Client: The target is TPR repeat-containing protein 08 from Orientia tsutsugamushi.

Target sequence: MLPLILISRIKYKPDLAEAYMNKGNVLNELGQHQEAIKKFNLAIKYKPGLIAPYIRDILKKLEMQ

Starting nanobody: EVQLVESGGGVVQPGGSLRLSCAASGFTFSDYYLYWYRQAAGIERELIASIADSGDTYYVKSVKGRFTISRDNSENTMYLQMNSLRAEDTGLYYCATRRAFTPGRSSKNHWGQGTLVTVSS

In silico complex, binder last:
Amino acid sequence: MLPLILISRIKYKPDLAEAYMNKGNVLNELGQHQEAIKKFNLAIKYKPGLIAPYIRDILKKLEMQ
Amino acid sequence: EVQLVESGGGVVQPGGSLRLSCAASGFTFSDYYLYWYRQAAGIERELIASIADSGDTYYVKSVKGRFTISRDNSENTMYLQMNSLRAEDTGLYYCATRRAFTPGRSSKNHWGQGTLVTVSS
């Protein structure tokens, strides 16, 4: 269950899946690869059809490191 | 045209503080992720801090607890408060920005020219 209070505390423009994708990208560039994988998996969980094509290649590269 | 201008660099003793500013123009500031990178001599530029359009902040381990990134969307300005400075923090500091992820749209970094920070006794 997504709490509506959490959604209202972030800006409404990006949805929750895109927010997790953005967090993952930043964490990945900071070298925090395990945390990035967690955020990318959350992004897929919330919008799998929309997000998976953009994340699959990123996750493959991270797991090969 | 996207423009980023850093200021606030200088020479400081170990343990001292500096506050860097990055004035931005040419884009909708509130829609963008903002970044501070640093480059020491002979080393590739490294990301050290980021602040999301949401205000969420991220830091590399070596600066966490000492540096604070912030943004003022009304002034189109990002800041880096640097405390407890060490010799290892010496380098050229760049601000950068890119649009937050949107499916189907590529995004590239825009860079400032850098401001020099020297930490020496």

Consultant: All structures and effects on binding discussed here are computed predictions, not measurements.

Client: Numbering sequentially along each chain, is D56S+Y58D in the binder tolerated without loss of affinity?

Consultant: No, predicted affinity drops. In the starting binder's CDR2 loop, Asp56 forms a salt bridge with target Lys23, and Tyr58 rests against target Val26. The variant cannot be placed reliably, so its contacts are unknown. Removing a charge partner and putting a carboxylate beside a hydrophobic residue could both be costly. The starting design remains our baseline.

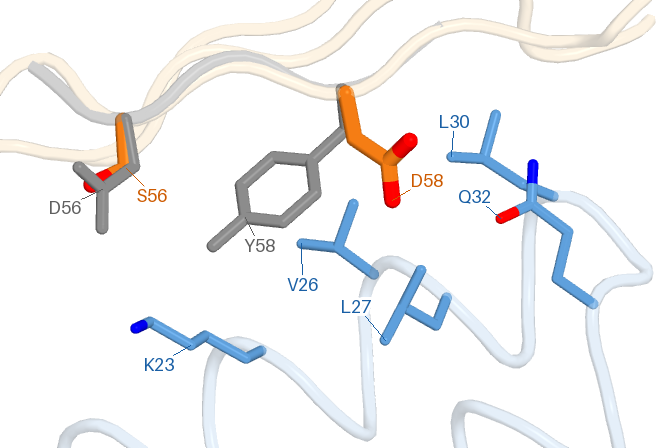
D56S+Y58D overlaid on the earlier pose near target Lys23 and Val26, with old side chains gray, new ones orange and target residues blue. The close-ups each come from a single predicted structure, whose polar contacts are dashed; the text goes by what most predictions agree on, which may be fewer bonds.

Client: Describe how the S54D variant binds compared with the baseline.

Consultant: It is predicted to bind more tightly. Binder Ser54, in CDR2, has no stable contact, whereas Asp54 forms a salt bridge with target Lys23. Binder Asp56 also settles against that lysine, so the gain plausibly comes from two carboxylates gathering around its positive charge. S54D joins the baseline.

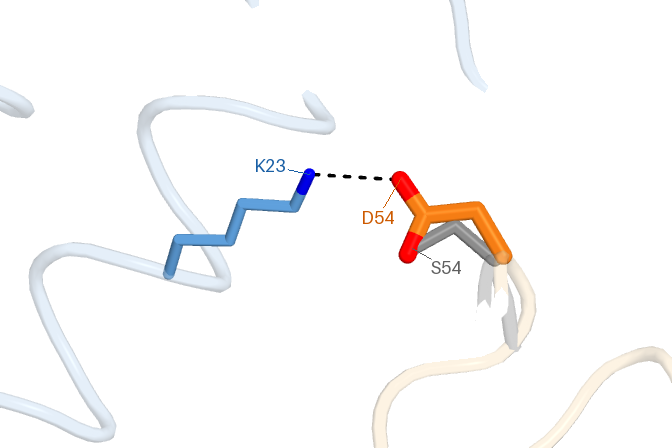
S54D beside target Lys23, with the old binder overlaid on the new pose.

Client: What is your verdict on D54E: a help, a hindrance, or neither?

Consultant: A hindrance to predicted binding. Glu54 keeps the salt bridge to target Lys23, but binder Asp56 loses its packing against that residue. The extra methylene may disturb the arrangement, which suggests that reach matters as well as charge. Asp54 stays.

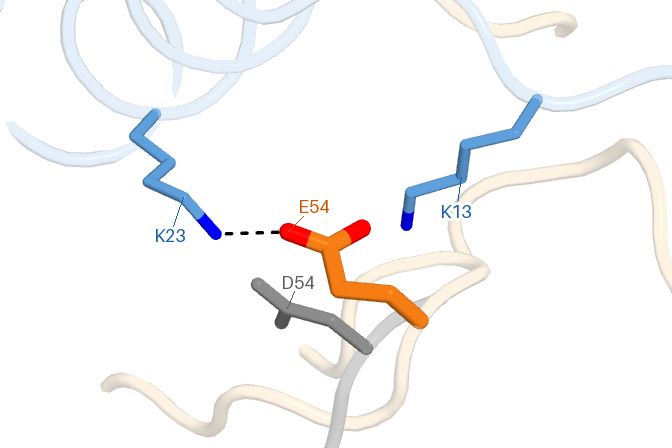
D54E with target Lys13 and Lys23.

Client: Does P103M+G104L sacrifice binding strength?

Consultant: No, modelled strength is preserved. In the binder's CDR3, Pro103 touches target Glu18, while Met103 also reaches Leu50, Ile51 and Tyr54. Neither Gly104 nor Leu104 holds a steady contact in this comparison. Binder Phe101 loses its contact with target Tyr54, so the new hydrophobic packing may merely offset the old. The baseline is unchanged.

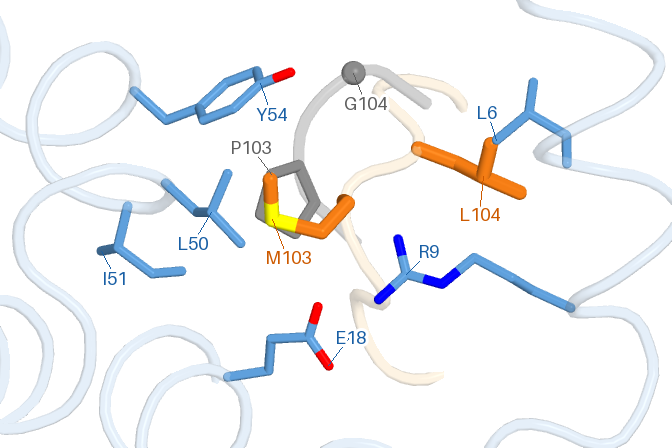
P103M+G104L with target Glu18, Leu50, Ile51 and Tyr54.

Client: Is the F101L variant predicted to be the better binder here?

Consultant: No, it is predicted to be comparable. Binder Phe101 lies against target Met21 and Tyr54 and makes a backbone hydrogen bond to Asn22. Leucine gives up the packing but keeps the bond, so the aromatic ring appears dispensable. The replacement is not carried forward.

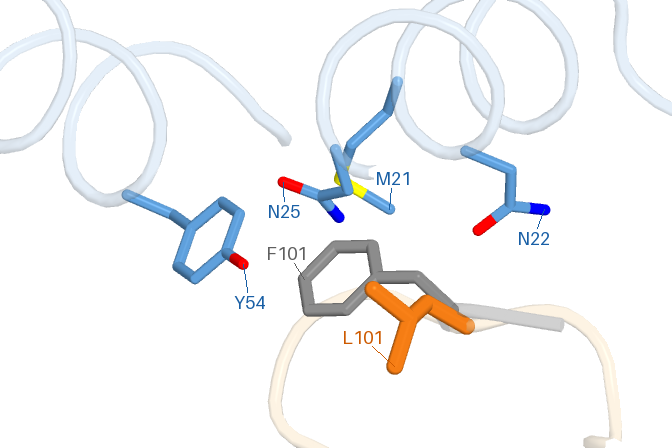
F101L with target Met21, Asn22 and Tyr54.

Client: Quick check on D31P+D56G: gain, loss, or wash?

Consultant: A large predicted loss, with no dependable pose. In the baseline, Asp31 of CDR1 only grazes target Tyr12, while Asp56 packs against target Lys23 and pairs with its charge. Glycine removes that side chain, and proline could distort CDR1. Either might contribute, and neither is kept.

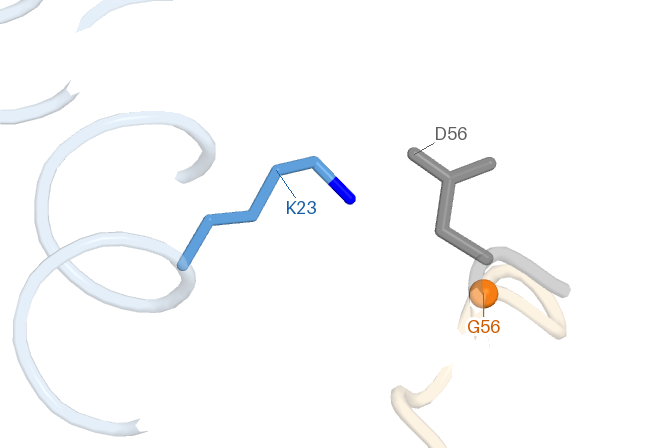
The D56G replacement beside target Lys23.

Client: Is S50I+D53T tolerated without loss of affinity?

Consultant: No, computed affinity falls sharply, so the baseline stands. Binder Ser50 just brushes target Val26, as binder Asp53 does target Pro14. Such light contacts do not explain the loss, and the variant's position is uncertain. The beta-branched replacements might crowd or reshape CDR2, but that is conjecture.

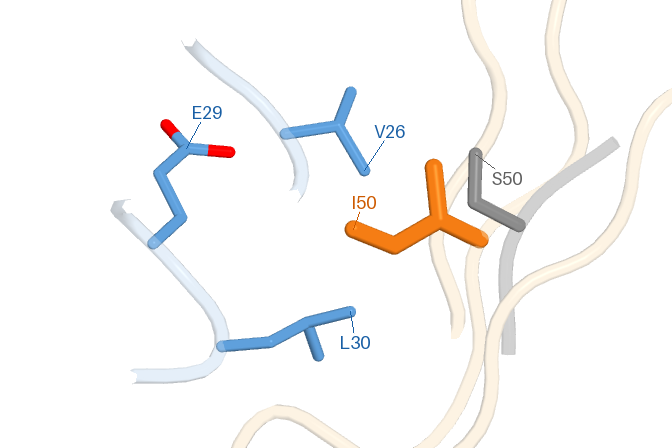
The S50I replacement with target Val26, Glu29 and Leu30.

Client: How does the D54T variant bind compared with the baseline?

Consultant: It is expected to bind more weakly. Thr54 finds no lasting partner, so the salt bridge from this position to target Lys23 disappears, along with binder Asp56's packing on that lysine. A neutral hydroxyl seems a poor substitute for the carboxylate, and Asp54 is retained.

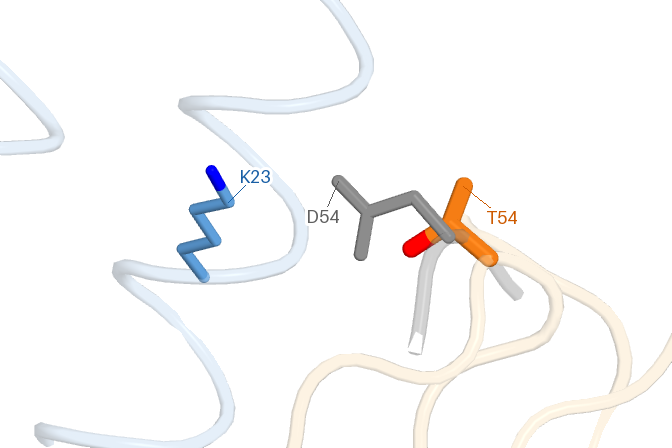
D54T beside target Lys23.

Client: Would you call A100P a help, a hindrance, or neither?

Consultant: A help, according to the prediction. Ala100 in the binder's CDR3 makes only glancing contact with target Asn22, whereas Pro100 sits against target Pro14. The ring offers a compact nonpolar surface, and its restricted backbone may also steady the loop. The baseline now carries S54D+A100P.

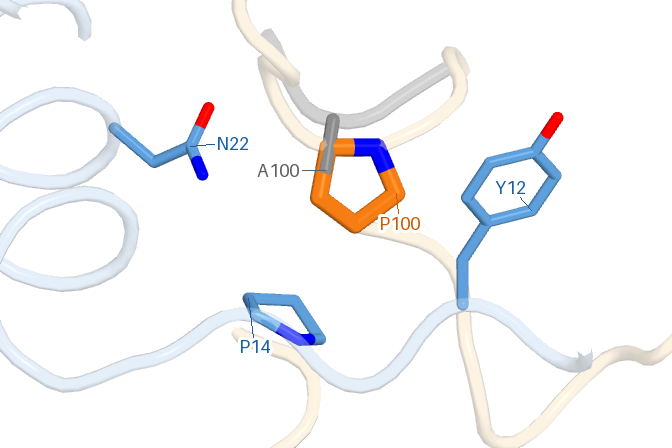
A100P with target Tyr12, Pro14 and Asn22.

Client: Does D54S sacrifice binding strength?

Consultant: Yes, predicted strength is sacrificed. Returning to serine removes this position's salt bridge with target Lys23 and leaves it without a steady contact. Binder Phe101 picks up target Ile51, apparently without making up the difference. Asp54 still matters with Pro100 present, so it stays.

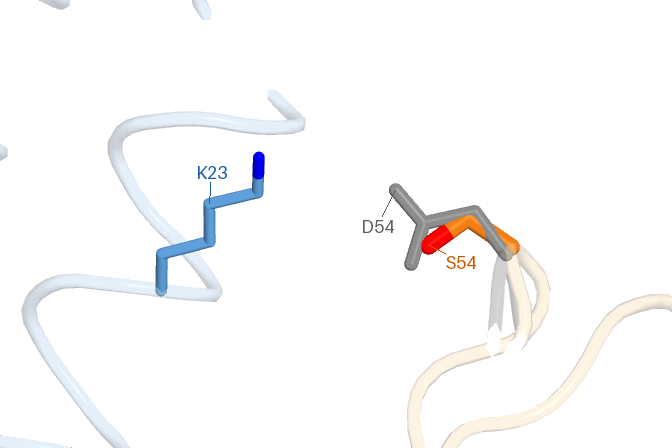
D54S beside target Lys23.

Client: Is Y58Q predicted to give the better binder?

Consultant: No, it is predicted to be worse. Binder Tyr58 now spans target Lys23, Val26 and Leu27. Gln58 keeps Val26 and Leu27 but loses Lys23, although binder Ser50 gains packing against Val26. A polar amide probably covers this largely nonpolar stretch of helix less well than the ring. Tyr58 remains.

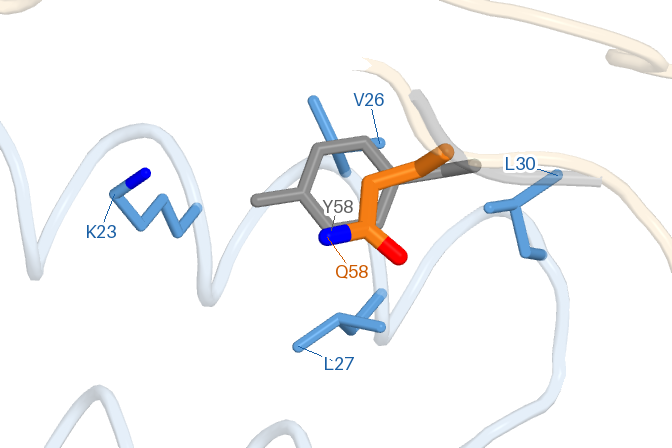
Y58Q with target Lys23, Val26 and Leu27.

Client: Quick sanity check on N109R: gain, loss, or wash?

Consultant: A wash in predicted binding. Asn109 in the binder's CDR3 has no consistent contact, and Arg109 reaches target Glu29 to form a salt bridge. However, binder Arg98 loses its own bridge to Glu29. That looks like one arginine taking over from another, and the baseline does not change.

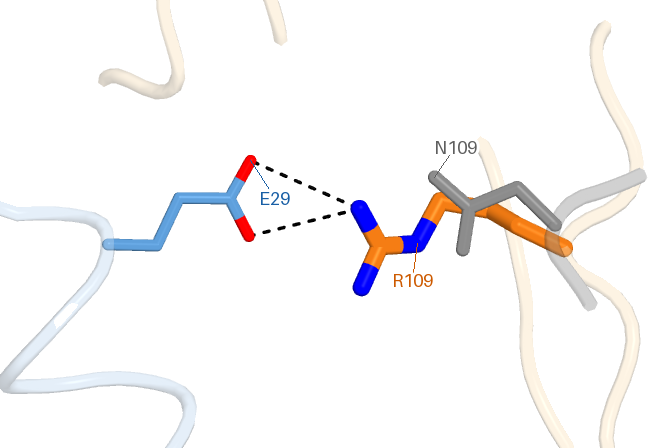
N109R beside target Glu29.

Client: Is Y33W tolerated without loss of affinity?

Consultant: Yes, with computed affinity about unchanged. Tyr33 in the binder's CDR1 leans on target Asn22 and Val26, and the larger Trp33 adds Lys23. Binder Tyr35 also gains packing on Val26, and binder Tyr58 a hydrogen bond to Lys23. There seems to be room for either aromatic, though the contacts do not explain why these additions bring no benefit. The baseline keeps Tyr33.

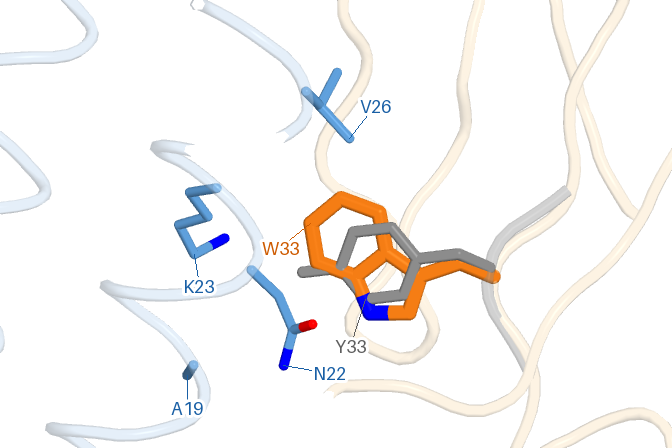
Y33W with target Asn22, Lys23 and Val26.

Client: Describe how the F101H variant binds relative to the baseline.

Consultant: It is modelled to bind about as well. His101 only skims target Met21 and Asn22, without Phe101's packing on Met21 and Tyr54 or its backbone hydrogen bond to Asn22. Even that bond therefore seems not to be essential. Histidine is not adopted.

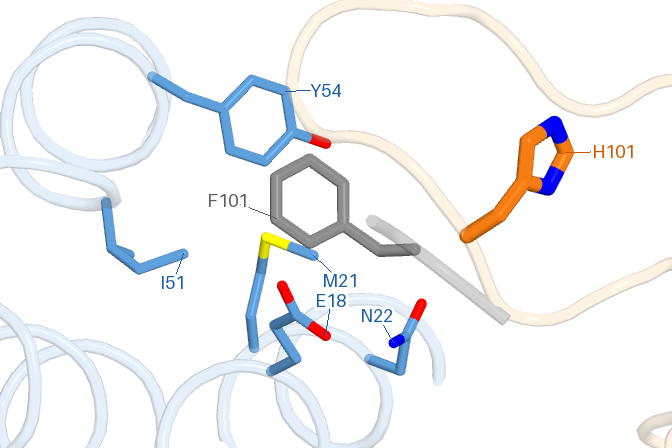
F101H with target Met21, Asn22 and Tyr54.

Client: Your verdict on Y35W+F101L: help, hindrance, or neither?

Consultant: A predicted hindrance. Binder Tyr35 scarcely reaches target Val26, while Trp35 packs against it. Leu101 loses target Met21 and Tyr54 but rests on Asn22 and keeps the backbone bond there. Binder Gly104 also loses the backbone hydrogen bond it makes to target Tyr54 in this baseline. F101L alone is neutral, which casts suspicion on the bulky tryptophan, but that comparison lacks Pro100, so the cause is unsettled. Neither replacement is kept.

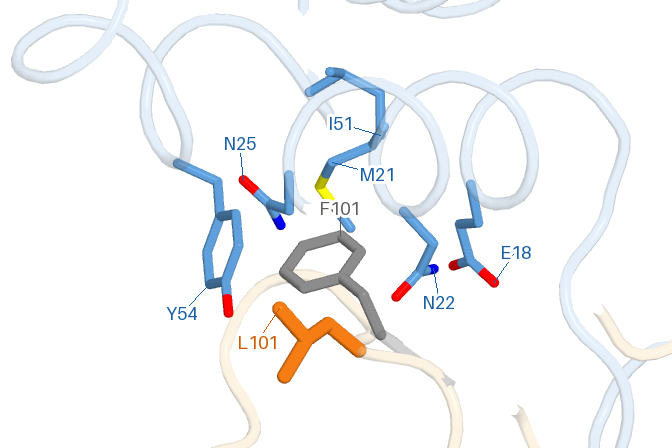
The F101L replacement with target Met21, Asn22 and Tyr54.

Client: Does D54W sacrifice binding strength?

Consultant: Yes, a great deal of predicted strength, and no reliable pose emerges. Tryptophan cannot reproduce Asp54's salt bridge to target Lys23. Serine and threonine also lack the charge yet cost less, so the bulk of the indole probably adds a penalty of its own. Asp54 stays.

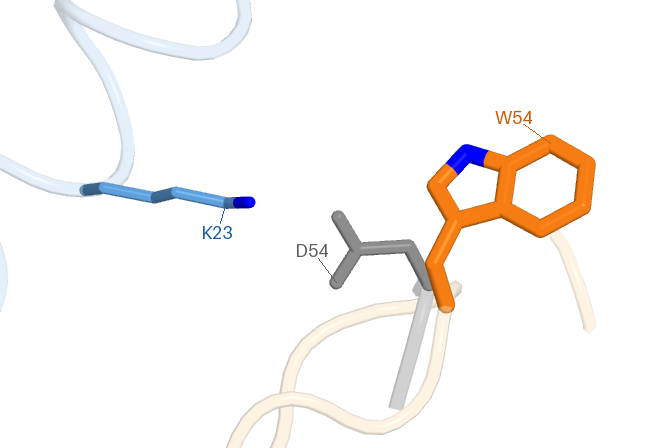
D54W overlaid on the earlier pose beside target Lys23.

Client: Is D54Y+P100Y predicted to be the better binder?

Consultant: No, it is predicted to be far worse. It replaces both the aspartate that pairs with target Lys23 and the proline that meets target Pro14, and its placement is too uncertain to read new contacts. Trouble with a large ring at binder position 54 would fit the tryptophan result, but the two effects cannot be separated. The baseline holds.

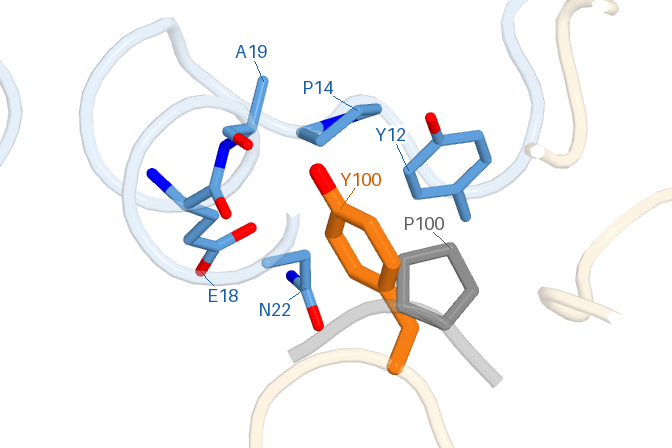
The P100Y replacement with target Tyr12, Pro14 and Asn22.

Client: Y58L+R105A: gain, loss, or wash?

Consultant: A wash for expected affinity. Leu58 covers target Lys23, Val26 and Leu27 as Tyr58 does, and binder position 105 has no stable contact as either arginine or alanine. This suggests that nonpolar coverage at 58 matters more than aromaticity. Binder Tyr33 loses target Val26, and binder Asp54 loses its bridge to Lys23, and the contacts leave unclear why that costs nothing overall. The pair is not carried forward.

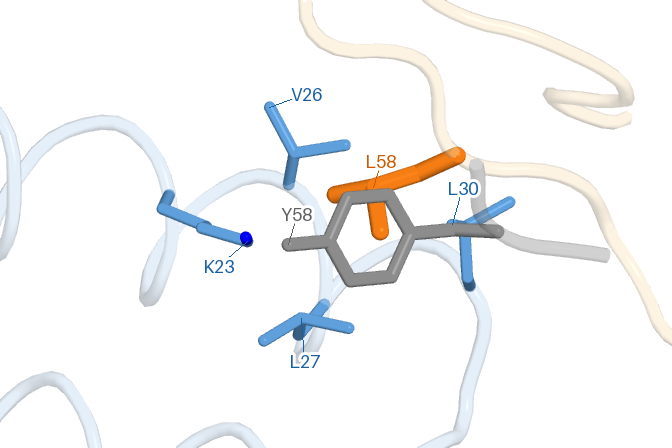
The Y58L replacement with target Lys23, Val26 and Leu27.

Client: Is F101V+N109R tolerated without loss of affinity?

Consultant: Yes, and predicted affinity even improves. Val101 keeps the backbone hydrogen bond to target Asn22 while giving up Phe101's contacts with Met21 and Tyr54. Binder Thr102 now meets target Glu18, and binder Pro103 meets target Met21. Arg109 again takes over the salt bridge to target Glu29 from binder Arg98, where Asn109 has no steady contact.

The smaller valine may let the neighboring loop residues settle against the helix. N109R alone is neutral on this baseline, but no design has F101V alone, so the gain could come from valine or from the combination. Both join the baseline.

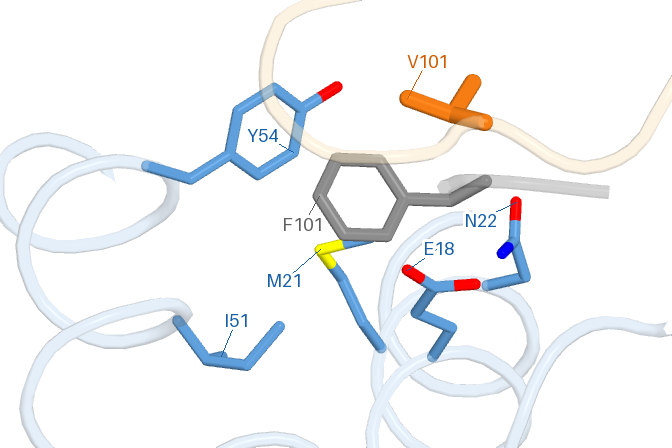
The F101V replacement with target Glu18, Met21, Asn22 and Tyr54.

Client: Which design is best overall?

Consultant: The one carrying S54D+A100P+F101V+N109R. It is predicted to bind far better than the starting nanobody, with moderate confidence in the modelled interface.

Its sequence: EVQLVESGGGVVQPGGSLRLSCAASGFTFSDYYLYWYRQAAGIERELIASIADDGDTYYVKSVKGRFTISRDNSENTMYLQMNSLRAEDTGLYYCATRRPVTPGRSSKRHWGQGTLVTVSS

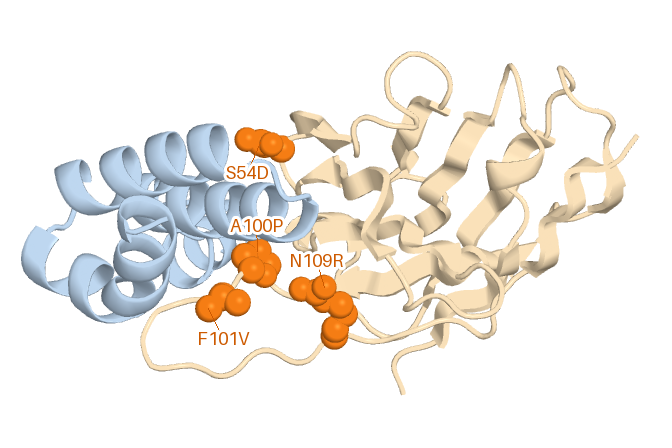
The whole final complex, with the target pale blue, the binder pale orange and the side chains of S54D+A100P+F101V+N109R as orange spheres.

Client: What does this target want from a binder?

Consultant: Most clearly, the predictions favor short acidic side chains around target Lys23, supplied by binder Asp54 and Asp56. The evidence is firmest at 54, since Asp56 is only ever replaced alongside another residue.

They also favor hydrophobic cover along that helix. Binder position 58 suits tyrosine, or apparently leucine, over target Lys23, Val26 and Leu27, and position 33 accepts tyrosine or tryptophan over target Asn22 and Val26. Target Glu29 pairs with a binder arginine at 98 or 109. Binder Tyr37 hydrogen-bonds to Glu29, Leu47 lies against target Glu29 and Leu30, and Tyr59 makes a backbone hydrogen bond to target Gln32, though no design tests those three positions.

In CDR3, the predictions favor proline at 100 and valine at 101 together with Arg109, leaving Thr102 and Pro103 to cover the target's Glu18 and Met21 patch. They disfavor a longer, neutral or especially a bulky residue at binder position 54, and glutamine at 58. The losing pairs also suggest caution about removing Asp56 or altering lightly contacting residues in CDR1 and CDR2. Extra contacts alone are a poor reason to enlarge a side chain, since the designs with Trp33 or Met103 reach more of the target from those positions without improving predicted binding.